Student: How does an antibody grip a site where charged side chains of both signs sit among leucines and an exposed loop backbone? The target is a LuxR family transcriptional regulator from a Nitrospirota bacterium.

Target: MTARRPGKVKHTAHAADMKHARRVTPRLTPRERQVLSLVAHGYTSRQIGEKLGISPRTAETHRVNIGRRLGIRNVAQMVRYAIENKL

Starting Fv: VH: QVQLQQSGPRLVRPSQTLSLTCAISGDSVNRKKAFWSWIRQSPSRGLEWLGRTFWVEQWINDYAVSVKSRITVNPDTSRNQFTLQLNSVTPEDTALYYCARSVSRPYGYNKGLDYWGQGTLVTVSS VL: QSALTQPASVSGSPGQSITISCTGTSSNIGYNDLVSWYQQHPDKAPKVLLYEVSKRPSGVSSRFSGSKSGNTASLTISGLQAEDQADYHCSSRDSSDQLVFGGGTKLTVL

Co-folded model of the target and the binder:
């Protein structure tokens, strides 16, 4: 539980403690929101790259960063997050 | 044959909004995998990409960091065109403005900017 | 202060080969193969010469070829002709989804 760096990163950094929920809510970049929406539609990184006019490497980097920001490990969790946040 | 025809005022006063239109023939502004860009060219900065609009089940815009706070690119499917609006212009926005198309290939590659409008020289001056 | 560095000018005589370089970083030229080259004659819009580093659109002469190594892309024009006198621009779509251009190279045919 405390294995994660117990410190806190403020506003835009990390959601470590719940004392200021509004400050700890992760914020995705506009591109990350677009990528997450396409993941929720079932598209692969290749398809996302073609649709957004970016390389598949860039699309995959966004997927990894989304997972890291949201603490999410798999597609099912990403889809659930997208639905809950109306993406 | 794809053609991009530009129109709009050529003189704009400082602090006002620069507005240009790019009318498309031989293609559709909402065609999947097509990307519609505005680019400008000045002696001091050369070619400078400003932004693009494209359709992926919704309209998406990408803007250059340098103008992101002032730019809007709007598609119009009923007129088959897209527009540039650049707010709060200064003389540094004086440039030759182009619209251009790009079309995706598999894996996110593309054939570059394959069709360009004729160019519109916009002067920002009092 | 273009994101990509090109020589300001190059020159060559008819029949010779010349090469124009375009140097960026691992975040643009070195990041992917979304590299294009454009030819621009005076008072004309740019025209795509090469895309995806080395591919030629229909109608572009095989005298134009492209390559890249590391963070540098190159345009080579063989059999130089008078009509090749123009400005040449490289572009790259970078890791932040920005399309960036080189500063341009004026080619003079002597």

Tutor: It has to match charges, cover nonpolar surface and replace the hydrogen bonds that buried polar groups lose with water. The structures and outcomes here are all computed, so real binding may differ. Binder residues carry VH or VL, numbered sequentially along each chain rather than by an antibody scheme.

Student: What does the VH E57L trial do for predicted binding?

Tutor: Nothing. In CDR-H2, glutamate hydrogen-bonds to target H41, while leucine rests against target L38 and H41, apparently an even trade. The parent, meaning the best design so far, stays.

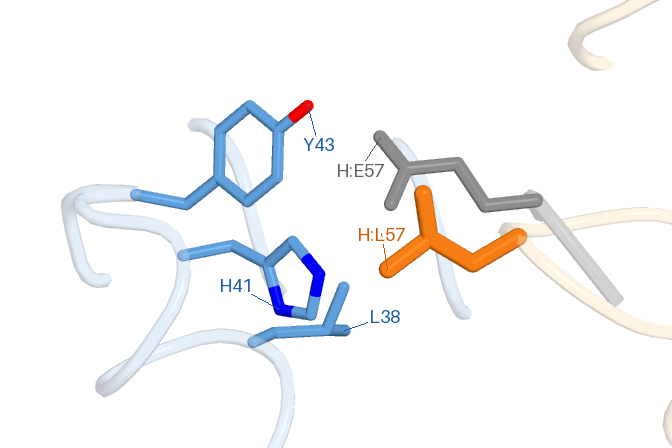
VH E57L beside target L38, H41 and Y43, with the old side chain gray, the new one orange and target residues blue. Throughout, dashed lines are the polar contacts of just the one model drawn; the text follows the consensus of the predictions, so the two can differ.

Student: If the parent acquires VH Q58Y, which way does binding move?

Tutor: Probably nowhere; the prediction stays flat. This CDR-H2 glutamine has no lasting contact, and the larger tyrosine only grazes target Q34.

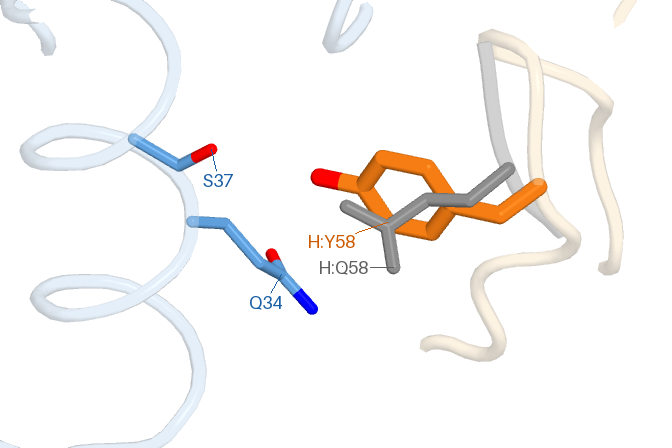
VH Q58Y near target Q34 and S37.

Student: Is VH I60D better, worse or the same as the parent?

Tutor: Worse, as modelled. The CDR-H2 isoleucine lies against target Q34. With aspartate, the model cannot place the binder reliably. Plausibly, a short, charged group is a poor replacement for that nonpolar surface.

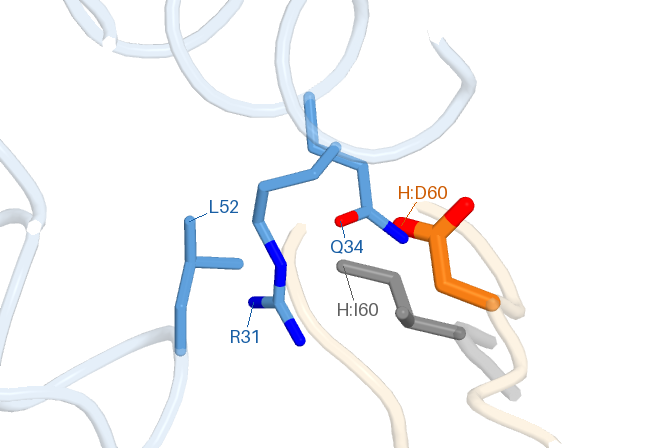
VH I60D with target R31, Q34 and L52.

Student: Which binds more tightly, the parent or a variant with VH K33Y and VH I60F?

Tutor: The parent is predicted to. Its VH K33, in CDR-H1, forms a salt bridge with target E50, and VH I60 meets target Q34. Tyrosine lacks the charge and phenylalanine may be too bulky, but the variant's pose is uncertain and neither substitution can be blamed alone.

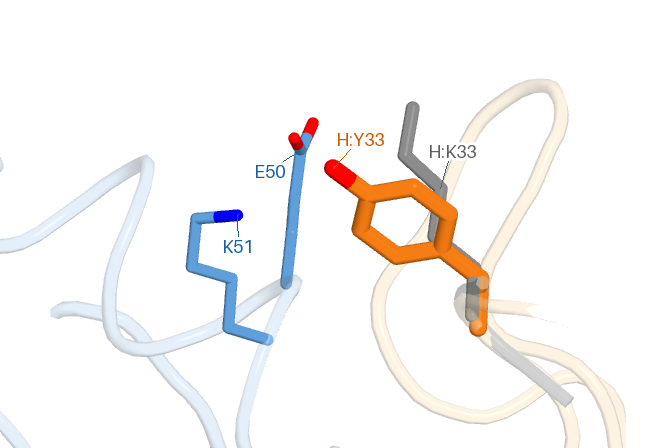
VH K33Y beside target E50 and K51.

Student: Is VH R52G a gain or a loss?

Tutor: Seemingly a loss, by prediction. This CDR-H2 arginine hydrogen-bonds to the backbone of target L52, despite sitting near the positive target R31. Glycine gives no dependable pose, suggesting that the side chain contributes more than the repulsion costs.

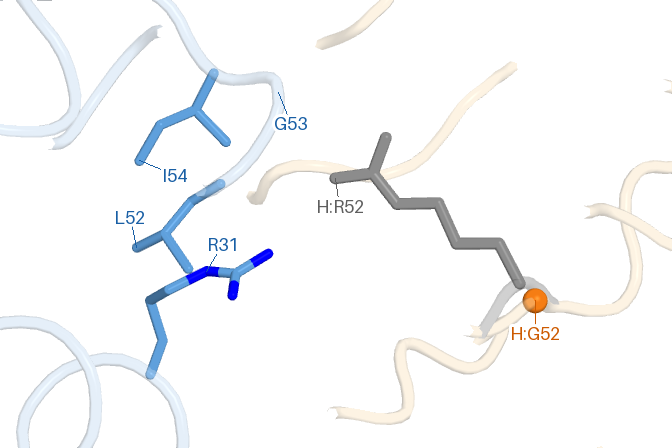
VH R52G, laid onto the parent's pose, with target R31, L52, G53 and I54.

Student: In what direction, if any, does VL R93Q move binding?

Tutor: Upward, in the model. The CDR-L3 arginine only brushes target G53, whereas glutamine hydrogen-bonds to its backbone. Glycine leaves the main chain accessible, and a shorter, neutral amide seems to fit it well. This variant becomes the parent.

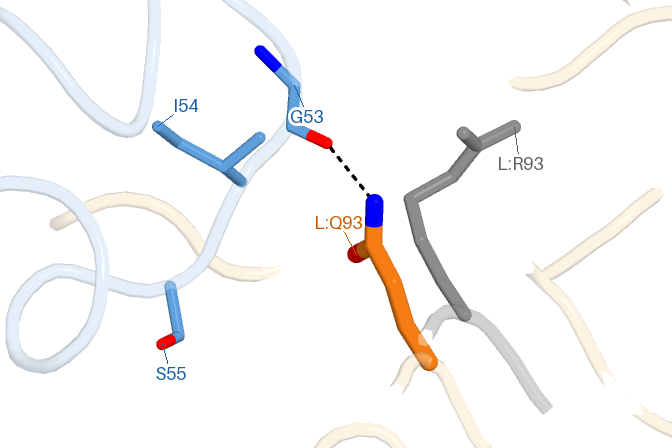
VL R93Q beside target G53, I54 and S55.

Student: Briefly, what follows from VH I60L together with VL D97G?

Tutor: A steep predicted decline. In the parent, VH I60 touches target Q34, while VL D97, in CDR-L3, forms a salt bridge with target R31 and leans on target I54. The variant has no reliable placement. Losing the charge pair could matter, but so could the altered branching at VH 60.

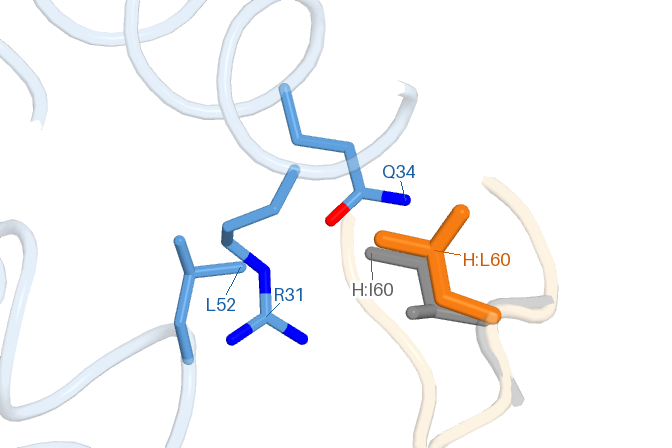
VH I60L, laid onto the parent's pose, with target R31, Q34 and L52.

Student: Suppose the parent takes VH F54V. Where does binding go?

Tutor: Sharply downward, the model suggests. The CDR-H2 phenylalanine covers target L52, a natural nonpolar pairing. Valine may be too short to reach it, though the new geometry is unclear.

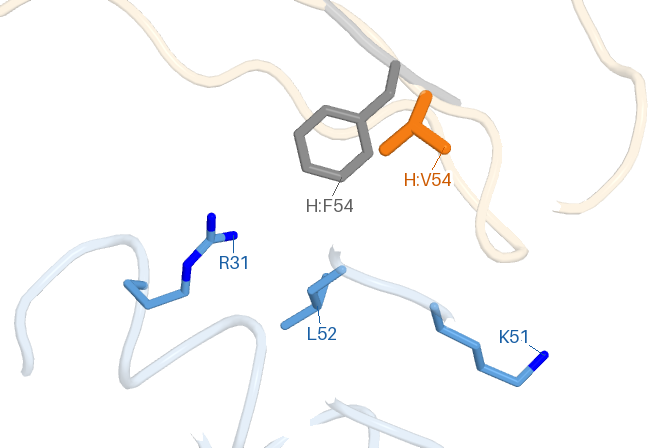
VH F54V with target R31, K51 and L52.

Student: Does the VH S104G trial come out better, worse or the same?

Tutor: Far worse in prediction. This CDR-H3 serine nestles against target E50 and hydrogen-bonds to its backbone. Glycine yields no trustworthy pose; it removes the hydroxyl and may also loosen the loop.

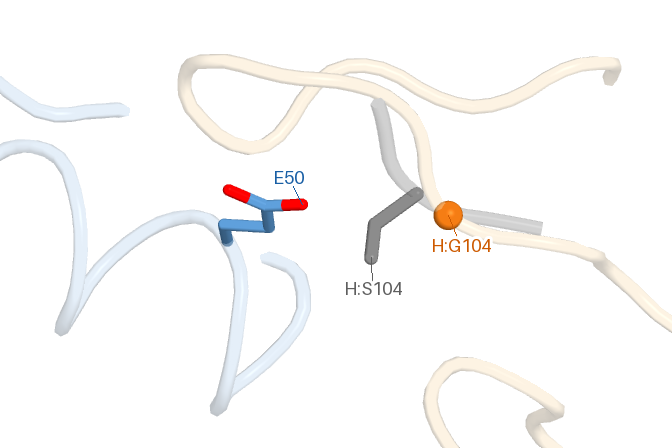
VH S104G beside target E50.

Student: Compare VH R52G with the parent now that both carry VL Q93. Which binds more tightly?

Tutor: The parent, by a wide computed margin. Here the arginine hydrogen-bonds to the backbones of target L52 and G53, and glycine again leaves the placement unresolved. The VL glutamine apparently cannot compensate.

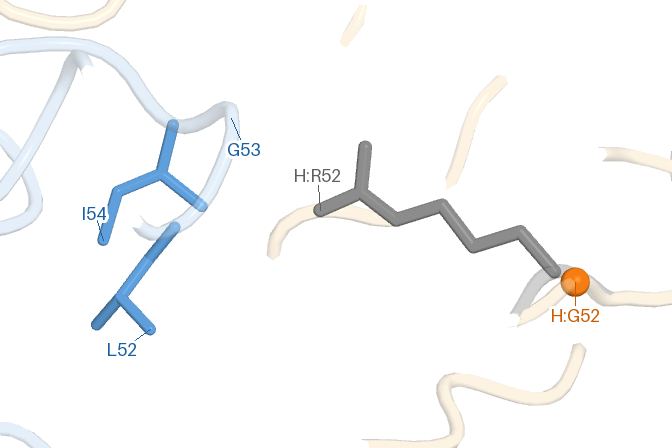
VH R52G, laid onto the parent's pose, with target L52, G53 and I54.

Student: Would you call VH E57A a gain or a loss?

Tutor: A wash, as predicted. Glutamate only skims target H41 in this parent, and alanine makes no persistent contact. Given the leucine result too, the position looks tolerant. Glutamate stays.

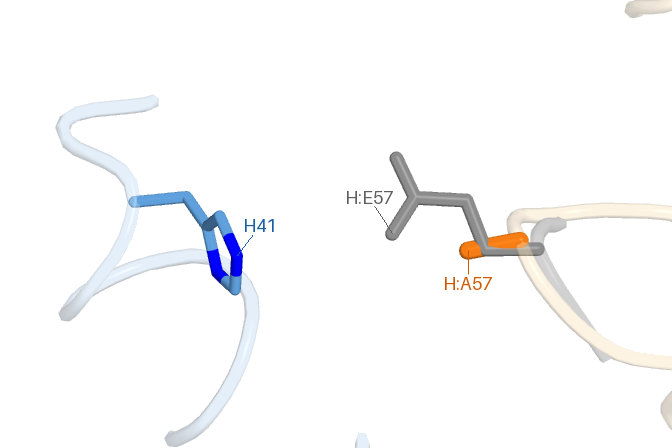
VH E57A near target H41.

Student: Which way, if at all, does VH R105G shift binding?

Tutor: Upward, by the calculation. Both residues make only glancing contact with target E50, so the contacts don't explain it. Glycine might let CDR-H3 bend more comfortably. The substitution is carried forward.

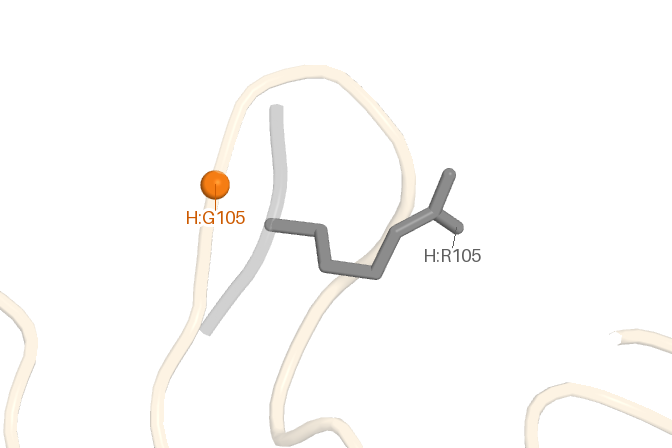
VH R105G, with no target residue close enough to be drawn.

Student: What is a verdict on the predicted effect of VH F54Y plus VH G105A?

Tutor: Decline. Tyrosine keeps the ring's contact with target L52 and adds a hydrogen bond to target R31, while alanine, like glycine, hardly meets target E50. Burying a hydroxyl or stiffening the loop could be costly, but this trial cannot separate them. An added hydrogen bond does not guarantee a better design.

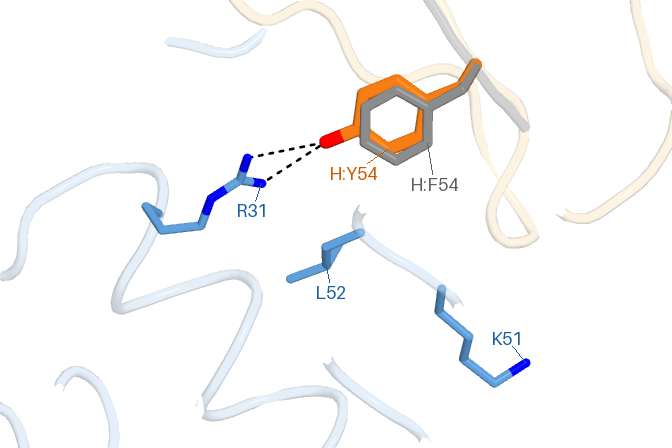
VH F54Y, with the parent laid onto the new pose, beside target R31, K51 and L52.

Student: If the parent acquires VL Y31R, where does binding head?

Tutor: It is expected to stay level. Either CDR-L1 residue hydrogen-bonds to target T61 and, through its own backbone, to target R57. Arginine gives up contact with target T58 and brings like charge near target R57, but the retained bonds may suffice. Tyrosine stays.

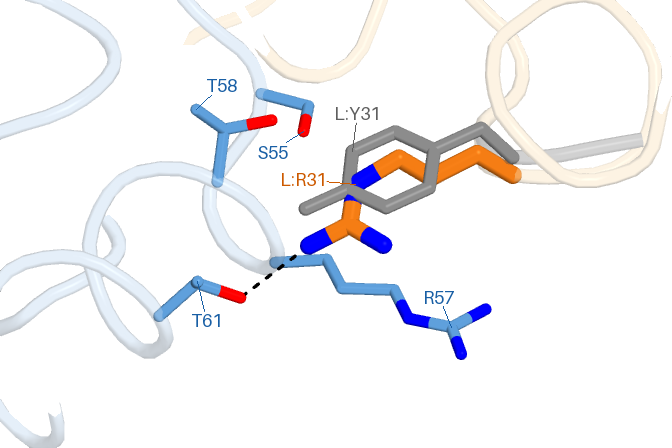
VL Y31R with target S55, R57, T58 and T61.

Student: Is VH K32D with VL N32D better, worse or the same?

Tutor: Better, according to the model. In CDR-H1, lysine has no regular partner, whereas aspartate forms a salt bridge with target K51. In CDR-L1, aspartate keeps asparagine's contact with target S55 and adds a hydrogen bond to it. Nearby, VL Y31 now hydrogen-bonds to target T58 instead of resting against it, and loses its bond to target T61. Both carboxylates find suitable partners, so either or both may help, and both are kept.

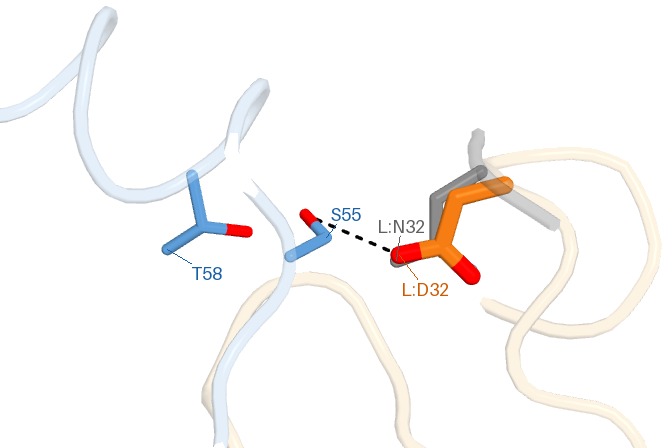
VL N32D beside target S55 and T58.

Student: Which design ranks highest overall?

Tutor: That one, combining VH K32D, VH R105G, VL N32D and VL R93Q. Its predicted binding is far better than the start's, with moderate confidence in the interface.

Its sequence: VH: QVQLQQSGPRLVRPSQTLSLTCAISGDSVNRDKAFWSWIRQSPSRGLEWLGRTFWVEQWINDYAVSVKSRITVNPDTSRNQFTLQLNSVTPEDTALYYCARSVSGPYGYNKGLDYWGQGTLVTVSS VL: QSALTQPASVSGSPGQSITISCTGTSSNIGYDDLVSWYQQHPDKAPKVLLYEVSKRPSGVSSRFSGSKSGNTASLTISGLQAEDQADYHCSSQDSSDQLVFGGGTKLTVL

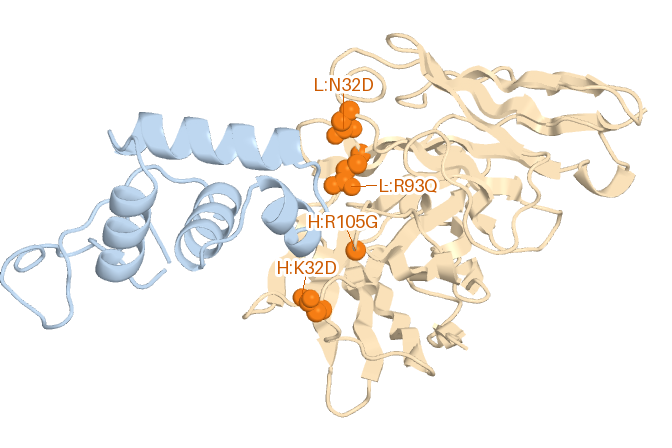
The whole final complex, with the target pale blue, the binder pale orange and side chains that differ from the start as orange spheres.

Student: So what does this target want from a binder?

Tutor: The predictions favor hydrogen bonds to its backbone, from VH R52 to target L52 and G53, VL Q93 to target G53, and VH S104 to target E50. They also favor an aromatic ring at VH 54 over target L52, isoleucine at VH 60 against target Q34, and glycine at VH 105.

Opposite charges complete the modelled interface: VH D32 with target K51, VH K33 with target E50, and VL D97 and framework VH D62 with target R31, although no trial isolates those pairs. VH 57, VH 58 and VL 31 tolerate the substitutions tried. The predictions argue against shrinking VH R52, VH F54 or VH S104, and against placing a negative charge at VH 60.